# A nanobody against a Panacibacter Hpt domain

A phenylalanine stood out on the helical surface of this target, an Hpt domain-containing protein from Panacibacter. It lay among isoleucine and leucine side chains, in a hydrophobic patch with a polar rim. The binder was a 115-residue nanobody. All structures were computed, and every effect on binding was judged in silico rather than measured.

Target: MTPDAQLYNLGQLKEIDDNEDFILQVITIFLETVPSNAEALVKACAEKDWEQVYFFAHKIKANVTLLSMDMITEDVKFVEQSAKNRININMIADKVNFIDGIIKNAAGQMKKDFDFK

Starting nanobody: QVQLQESGGGLVQAGGSLRLSCAVSGITSPILLTYWYRQAPGKQRELVAIILFDGDTKYADSAKGRFTISRDNTKNTVYLQMDNLKPEDTAVYYCNAFIDSEKYWGQGTQVTVSS

Structure prediction before any mutation:
């Protein structure tokens, strides 16, 4: 089970600004908000609250895009649009669970990479 | 074409307040993030505050509790409310935005805090 694939990268973020405090603050925003938003997304999906599914997928998309989390980017976009338009509803639950799992693993990688406790 | 225009700087006495504005025009895509940094003469630039398009914010330690970043989506304008200003807040303040994989920045606005 080692080595694990890197689930995010800093390339796009460094093109915006390579200042270390800027990068750390964006990582900190992810760690403080995105896992919680992913849990809320899972709950909204289980409750079939498609407005909230759209809302939390939309919030997650910002951070996933910034940190180039390519493994889930298309799934997040799919969930967002499917919930907004009320189409492909039967496909949302598996994607939401996959997104949540990847976000949890990425958060673990970020904590390790940036020496968070 | 995309343009950022900062405003709201000026001279203020210590303890006072200013509100900086960063107006973004010419966009056809959502602003992914906006941030303020500042630079005083002879010092390295310092991140002040970040706001993501989902509304999440983060502040540098020097700004926490005194500064508030906010956004008015109807005007495509980001604000930096600066309260309880101190002489060490004197700097040129710059607004940066990231839109559709490109970075945009303004020319800065001077904030001067007298004791």
């Amino acid at each position: 089970m080692t080595p694990d694939a890197q689930l995010y990268n800093l390339g796009q973020l460094k093109e915006i600004d390579d200042n270390e405090d800027f990068i750390l603050q964006v990582i900190t925003i992810f760690l403080e908000t995105v896992p919680s938003n992913a849990e809320a997304l899972v709950k909204a999906c289980a409750e079939k609250d498609w407005e909230q599914v759209y809302f939390f997928a939309h919030k997650i998309k910002a951070n996933v895009t910034l940190l180039s989390m390519d493994m889930i980017t298309e799934d997040v976009k799919f969930v967002e649009q499917s919930a907004k338009n009320r189409i492909n509803i039967n496909m949302i639950a598996d994607k939401v669970n996959f997104i949540d799992g990847i976000i949890k693993n990425a958060a673990g990688q970020m904590k390790k990479d940036f020496d968070f406790k | 074409q995309v343009q950022l225009q900062e405003s709201g700087g000026g001279l203020v006495q210590a303890g006072g307040s200013l509100r900086l504005s960063c107006a973004v025009s010419g966009i056809t895509s959502p602003i992914l993030l906006t941030y303020w940094y500042r630079q005083a003469p002879g010092k390295q630039r310092e991140l002040v505050a970040i706001i993501l398009f989902d509304g999440d914010t983060k502040y540098a330690d020097s700004a926490k509790g005194r500064f508030t970043i906010s956004r008015d989506n109807t005007k495509n304008t980001v604000y930096l409310q600066m309260d309880n200003l101190k002489p060490e807040d004197t700097a040129v303040y710059y607004c940066n935005a990231f839109i559709d994989s490109e970075k945009y920045w303004g020319q800065g606005t001077q904030v001067t805090v007298s004791s």

Numbering runs sequentially along each chain, not by an antibody scheme. Residues belong to the nanobody unless marked as the target's.

In the starting model, L32, L33, I50 and L52 covered the patch formed by target F22, I29 and L66. Y35 and R45 held target D17, while F98 and K103 met target I16. Each variant was compared with its parent, the best design up to that point.

## I50R

I50R weakened the modelled interaction. In CDR2, I50 had rested against target F22 and I29, whereas the variant could not be placed reliably. A long, charged side chain probably suited this nonpolar surface poorly.

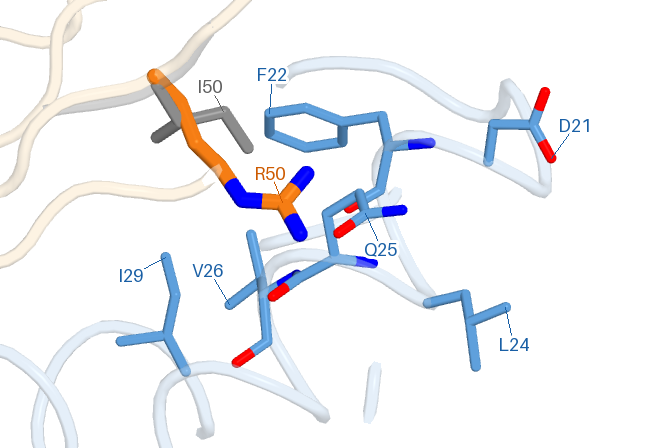
I50R overlaid on the parent's pose near target F22, Q25 and I29, with the old side chain gray, the new one orange and target residues blue. Throughout, dashed lines are the polar contacts of just the one model drawn; the description keeps to bonds found in a majority of the models.

## I50P/L52F/K103P

I50P/L52F/K103P underperformed in silico and gave no dependable binding geometry. The parent's I50 and L52 had shared target I29, and K103 in CDR3 had hydrogen-bonded to the backbone of target I16. The prolines may have distorted the nanobody's backbone, but no substitution could be blamed individually.

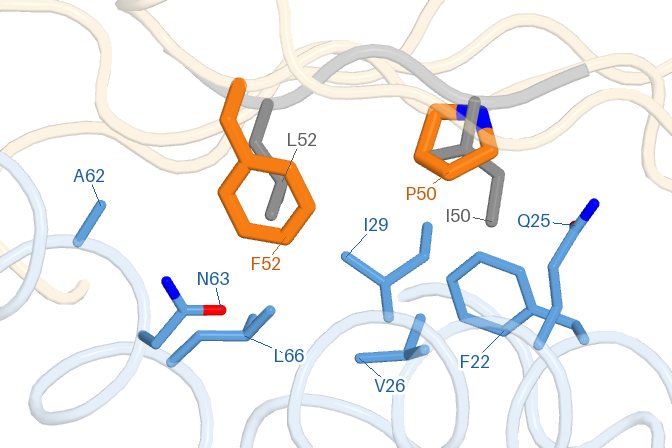
L52F and I50P near target F22, I29 and L66.

## L52I

With L52I, the modelled interaction got stronger, and this variant became the parent. Leucine had touched target I29; isoleucine kept that contact and also reached target L66. Nearby, D54 gained a hydrogen bond to target N63, and D56 settled against target I29. Moving the branch closer to the backbone apparently improved the fit at no cost in hydrophobicity.

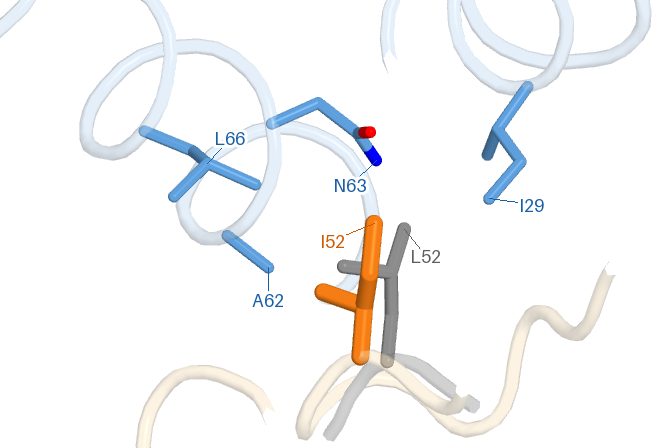
L52I beside target I29, A62, N63 and L66.

## L33D/I52Y/F53Y

L33D/I52Y/F53Y fell far below the parent in silico, with no trustworthy pose. L33 in CDR1 had contacted target F22 and L66, I52 had bridged target I29 and L66, and F53 had lain against target H58 and A62. A buried carboxylate or a crowded tyrosine could each have been responsible.

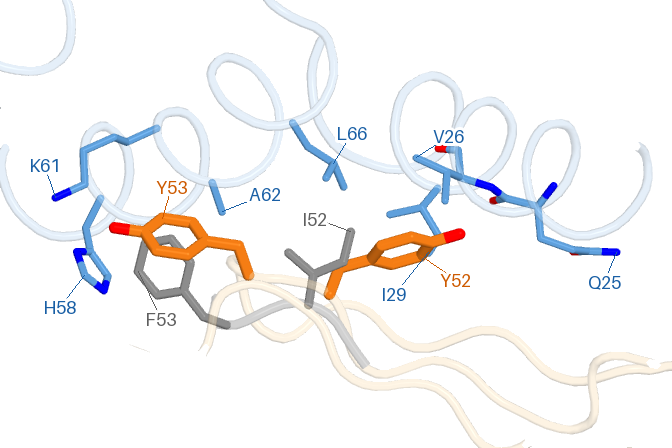
I52Y and F53Y overlaid on the parent's pose near target I29, H58, A62 and L66.

## D54N

D54N made the modelled interaction much weaker. The CDR2 aspartate had touched target K59 and A62 and hydrogen-bonded to target N63. Asparagine is similar in size but uncharged, and may have fitted this loop's polar surroundings less well. With the variant's placement uncertain, the contacts could not explain so large a loss.

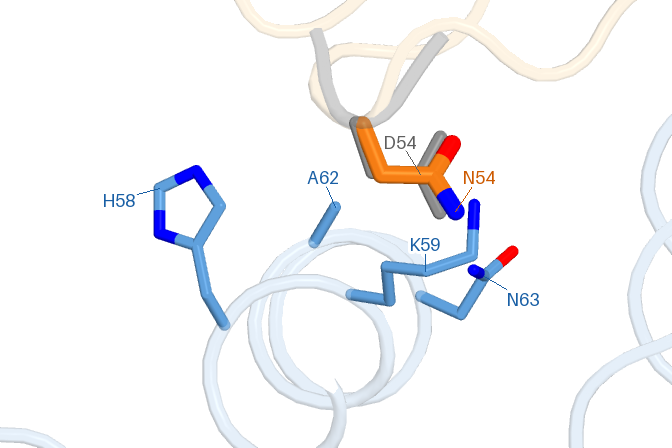
D54N overlaid on the parent's pose near target K59, A62 and N63.

## D54N/K58L/F98H

D54N/K58L/F98H also underperformed badly in silico, and its docking was unreliable. K58 had run along target Q25, T28 and I29 and formed a salt bridge with target E32, while F98 had touched target Q12 and I16. Because D54N alone had caused a large loss, little could be learned about the other substitutions.

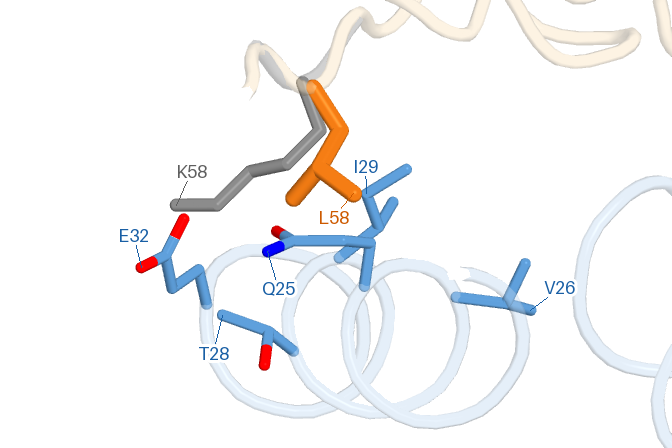
K58L overlaid on the parent's pose near target Q25, T28, I29 and E32.

## L32D

L32D sharply weakened the modelled interaction and left no credible complex. The CDR1 leucine had leaned against target L66. An aspartate there would shed water without an obvious charged partner, a likely reason for the loss.

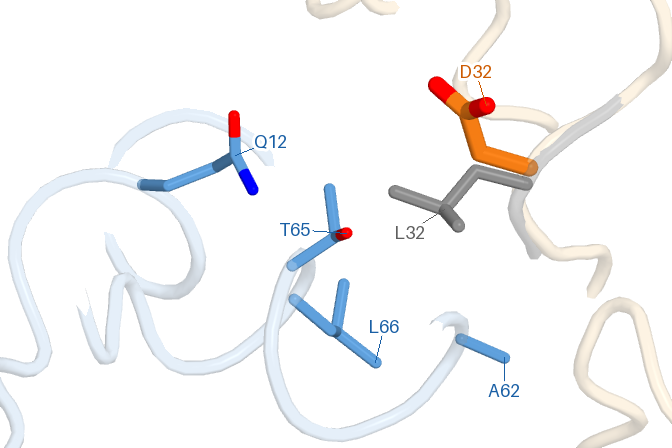
L32D overlaid on the parent's pose near target A62, T65 and L66.

## F98W

F98W outperformed the parent in silico and was carried forward. Phenylalanine in CDR3 had contacted target Q12 and I16. Tryptophan kept both, extended to target E15 and hydrogen-bonded to target Q12. Its broad ring and NH donor seemed well matched to this partly polar edge.

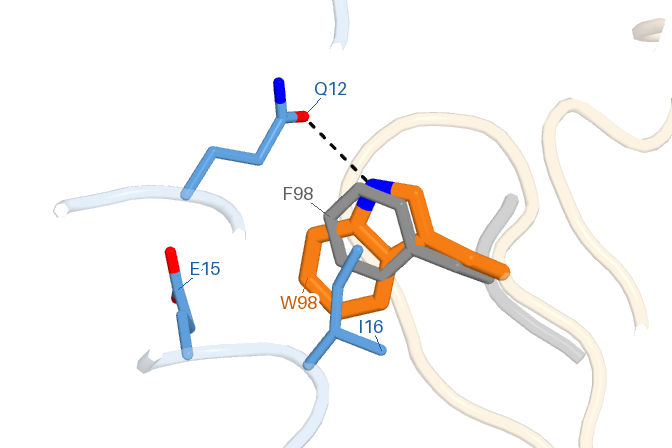
F98W beside target Q12, E15 and I16.

## K58N

K58N left the modelled interaction about the same, and the parent was retained. Asparagine gave up the salt bridge to target E32 and the contact with target T28, but stayed against target Q25 and I29. It hydrogen-bonded to the backbone of target Q25, a residue that I50 now also touched. These gains plausibly offset the losses.

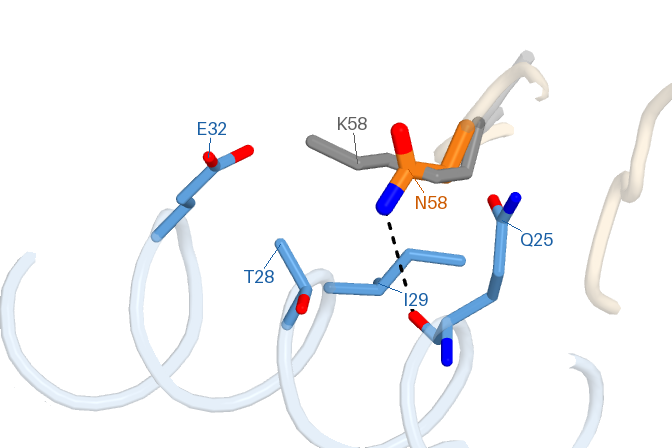
K58N beside target Q25, T28, I29 and E32.

## K103Y

After K103Y, the modelled interaction was far weaker. The lysine had donated a hydrogen bond to the backbone of target I16, near acidic target E15 and D17. A rigid, neutral ring may have been unable to replace its flexible, charged tip, though no reliable pose was available to confirm this.

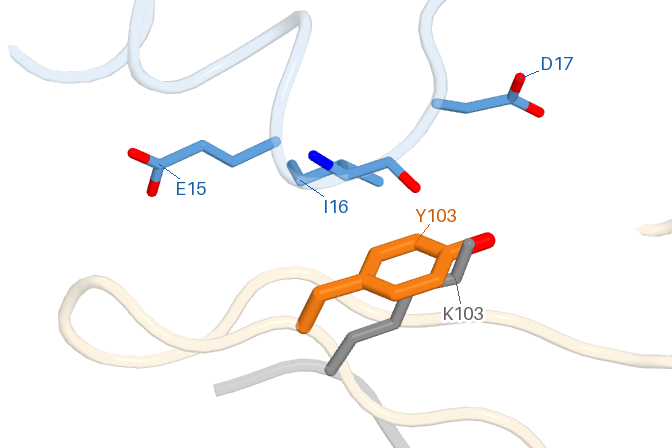
K103Y near target E15, I16 and D17.

## I50H/K58Y/K103Y

I50H/K58Y/K103Y underperformed by a wide margin in silico and could not be docked with confidence. It replaced side chains that had met target F22, E32 and I16, respectively. K103Y alone could have accounted for the result, so the other effects remained unknown.

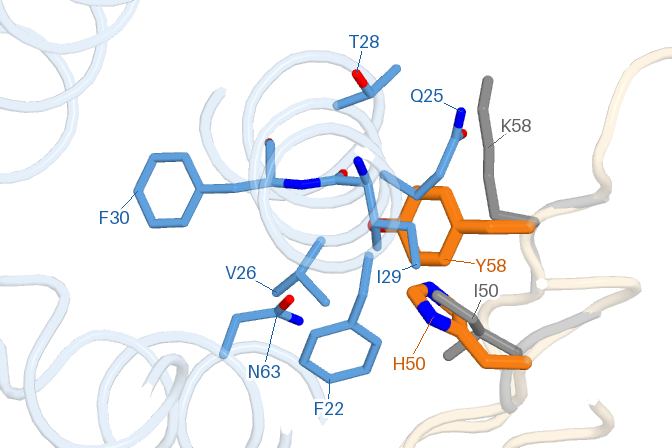
K58Y and I50H overlaid on the parent's pose near target F22, Q25, T28 and I29.

## K58H

K58H weakened the modelled interaction. Histidine preserved the contacts with target Q25, T28 and I29, and traded the salt bridge to target E32 for a hydrogen bond to target Q25. Asparagine had made a similar trade without penalty, so the lost charge was an insufficient explanation; the bulkier ring may have fitted less comfortably.

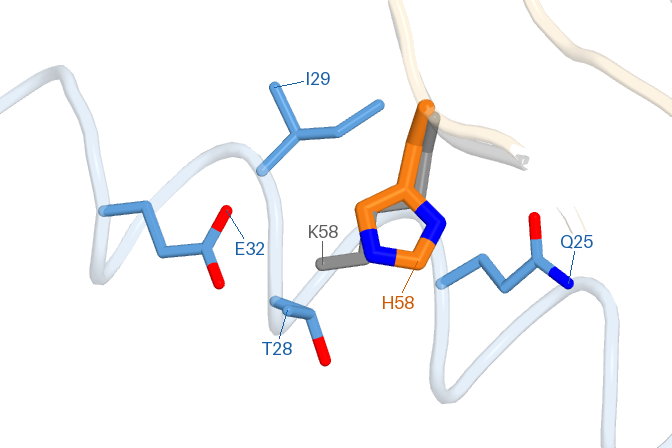
K58H beside target Q25, T28, I29 and E32.

## I50Y/I52M/K58Q

I50Y/I52M/K58Q gave a much weaker modelled interaction and an uncertain pose. In the parent, I50 had touched target F22, I52 had spanned target I29 and L66, and K58 had paired with target E32. Losing both compact isoleucines perhaps spoiled the central fit, but the effects could not be separated.

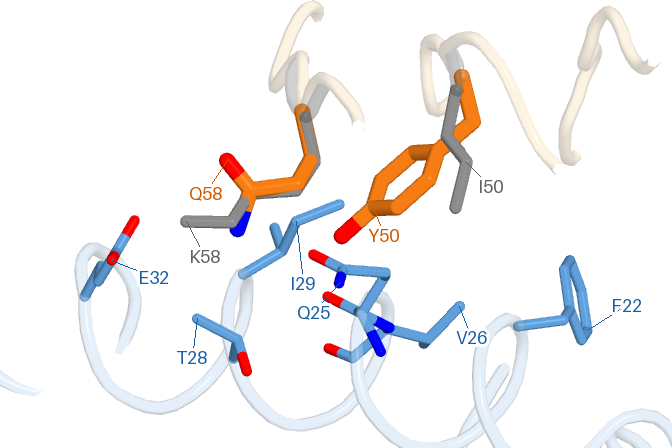
I50Y and K58Q overlaid on the parent's pose near target F22, Q25, I29 and E32.

## F53G

F53G outperformed in silico and became the new parent. The ring had rested on target H58 and A62, whereas glycine only grazed target A62. D54 lost its contacts with target K59, and L47 left target D21. In exchange, L32 reached target T65, I52 reached target A62, and D56 hydrogen-bonded to target N63. Removing the ring seemed to let its neighbours settle closer.

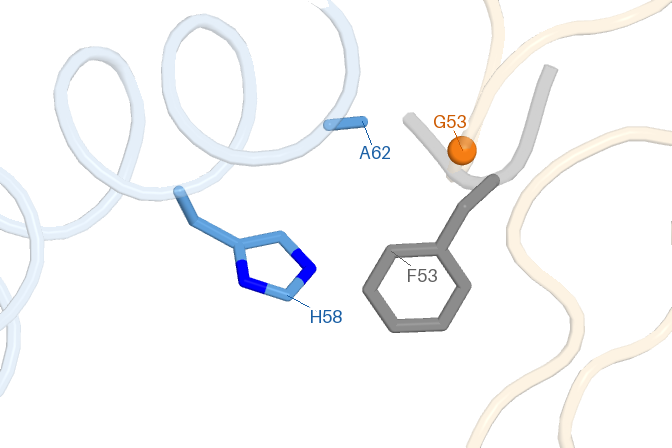
F53G beside target H58 and A62.

## K58N

On the F53G parent, K58N made little difference in silico and was not kept. Asparagine touched target Q25 and I29 but not target T28 or E32, this time without a hydrogen bond. L47 regained target D21. The salt bridge again appeared dispensable.

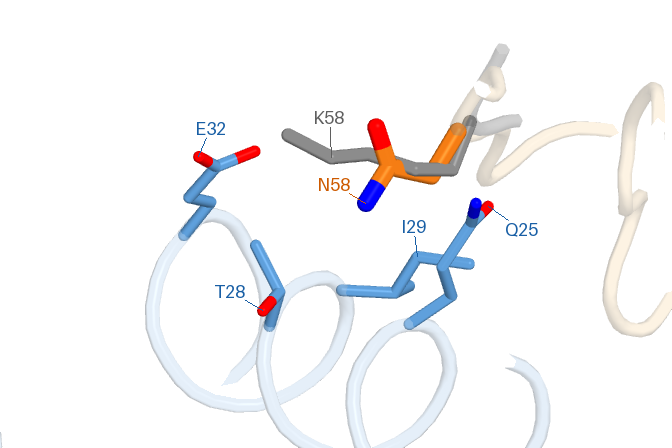
K58N near target Q25, T28, I29 and E32.

## L33V

The modelled interaction got weaker with L33V. The shorter valine held target L66 but no longer reached target F22, and K103 lost its packing against target I16. New contacts, from L47 to target D21 and F22 and from I52 to target V26, apparently did not compensate in this parent.

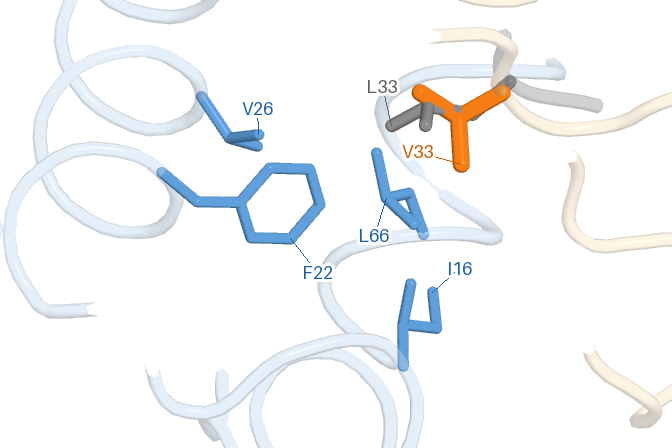
L33V near target I16, F22, V26 and L66.

## L32Y/T57V/W98H

L32Y/T57V/W98H substantially underperformed in silico. Tyrosine retained leucine's contacts with target A62, T65 and L66, and position 57 merely brushed target I29 before and after. Histidine kept target I16, which L33 now also touched, but lost target E15 and Q12, including the hydrogen bond. That made W98H the likeliest cause, although it was not tested alone.

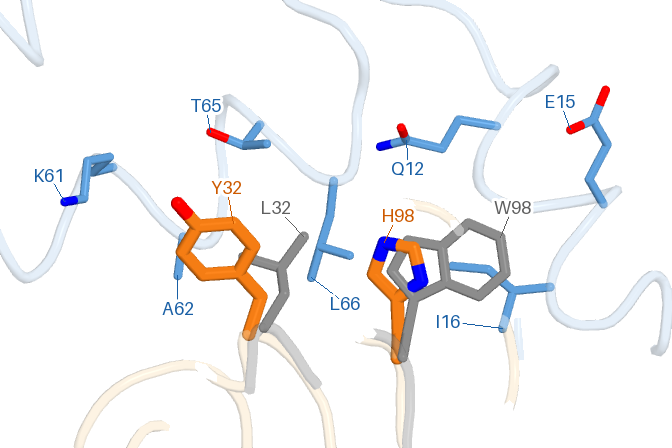
L32Y and W98H near target Q12, E15, I16, A62, T65 and L66.

## L33V/D54G/K58N

L33V/D54G/K58N strengthened the modelled interaction and was adopted. V33 again touched target L66 without target F22, and K103 again lost packing against target I16. G54 gave up aspartate's hydrogen bond to target H58 and made only glancing contact. N58 exchanged the salt bridge for a hydrogen bond to target Q25, and D56 gained one to target T33.

On this parent, L33V alone had been unfavourable and K58N neutral, which pointed to D54G or to cooperation among the substitutions. A second glycine may have relaxed CDR2. Position 54 evidently did not need a charge in this setting, despite the earlier D54N result.

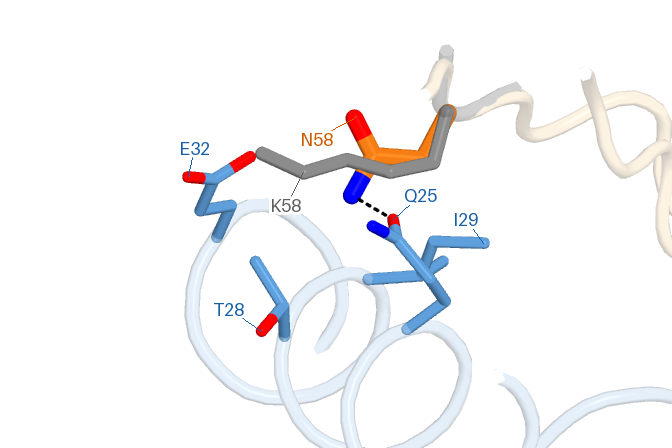
K58N from this variant beside target Q25, T28, I29 and E32.

## The final design

The best design carried L33V/L52I/F53G/D54G/K58N/F98W. It far outperformed the starting nanobody in silico, and its interface was predicted with confidence.

Final nanobody: QVQLQESGGGLVQAGGSLRLSCAVSGITSPILVTYWYRQAPGKQRELVAIIIGGGDTNYADSAKGRFTISRDNTKNTVYLQMDNLKPEDTAVYYCNAWIDSEKYWGQGTQVTVSS

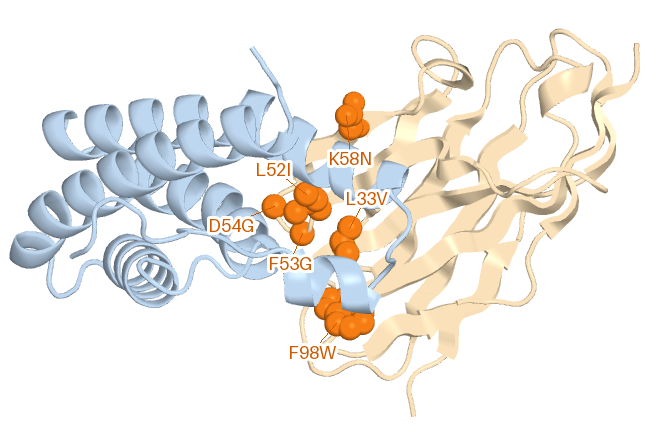
The final complex, with the target pale blue, the nanobody pale orange and side chains that differ from the start as orange spheres.

## What this target wants

The predictions favoured aliphatic side chains over target F22, I29 and L66: leucine at 32, isoleucine at 50 and 52, and leucine at 33, where valine succeeded only in combination. At the rim they favoured tryptophan at 98, against target Q12, E15 and I16, and lysine at 103, bonded to target I16 and D17. Y35 and R45 also held target D17, but were never varied.

In CDR2, the models preferred glycine at 53 and, in the final combination, at 54. D56 then bonded to target T33, N63 and K59. Position 58 accepted lysine or asparagine beside target Q25.

The predictions argued against a charge at 32 or 50 and against the single substitutions D54N, K58H and K103Y. Variants with larger rings at 50 or 52, or histidine at 98, also fared poorly, although these always came with other substitutions.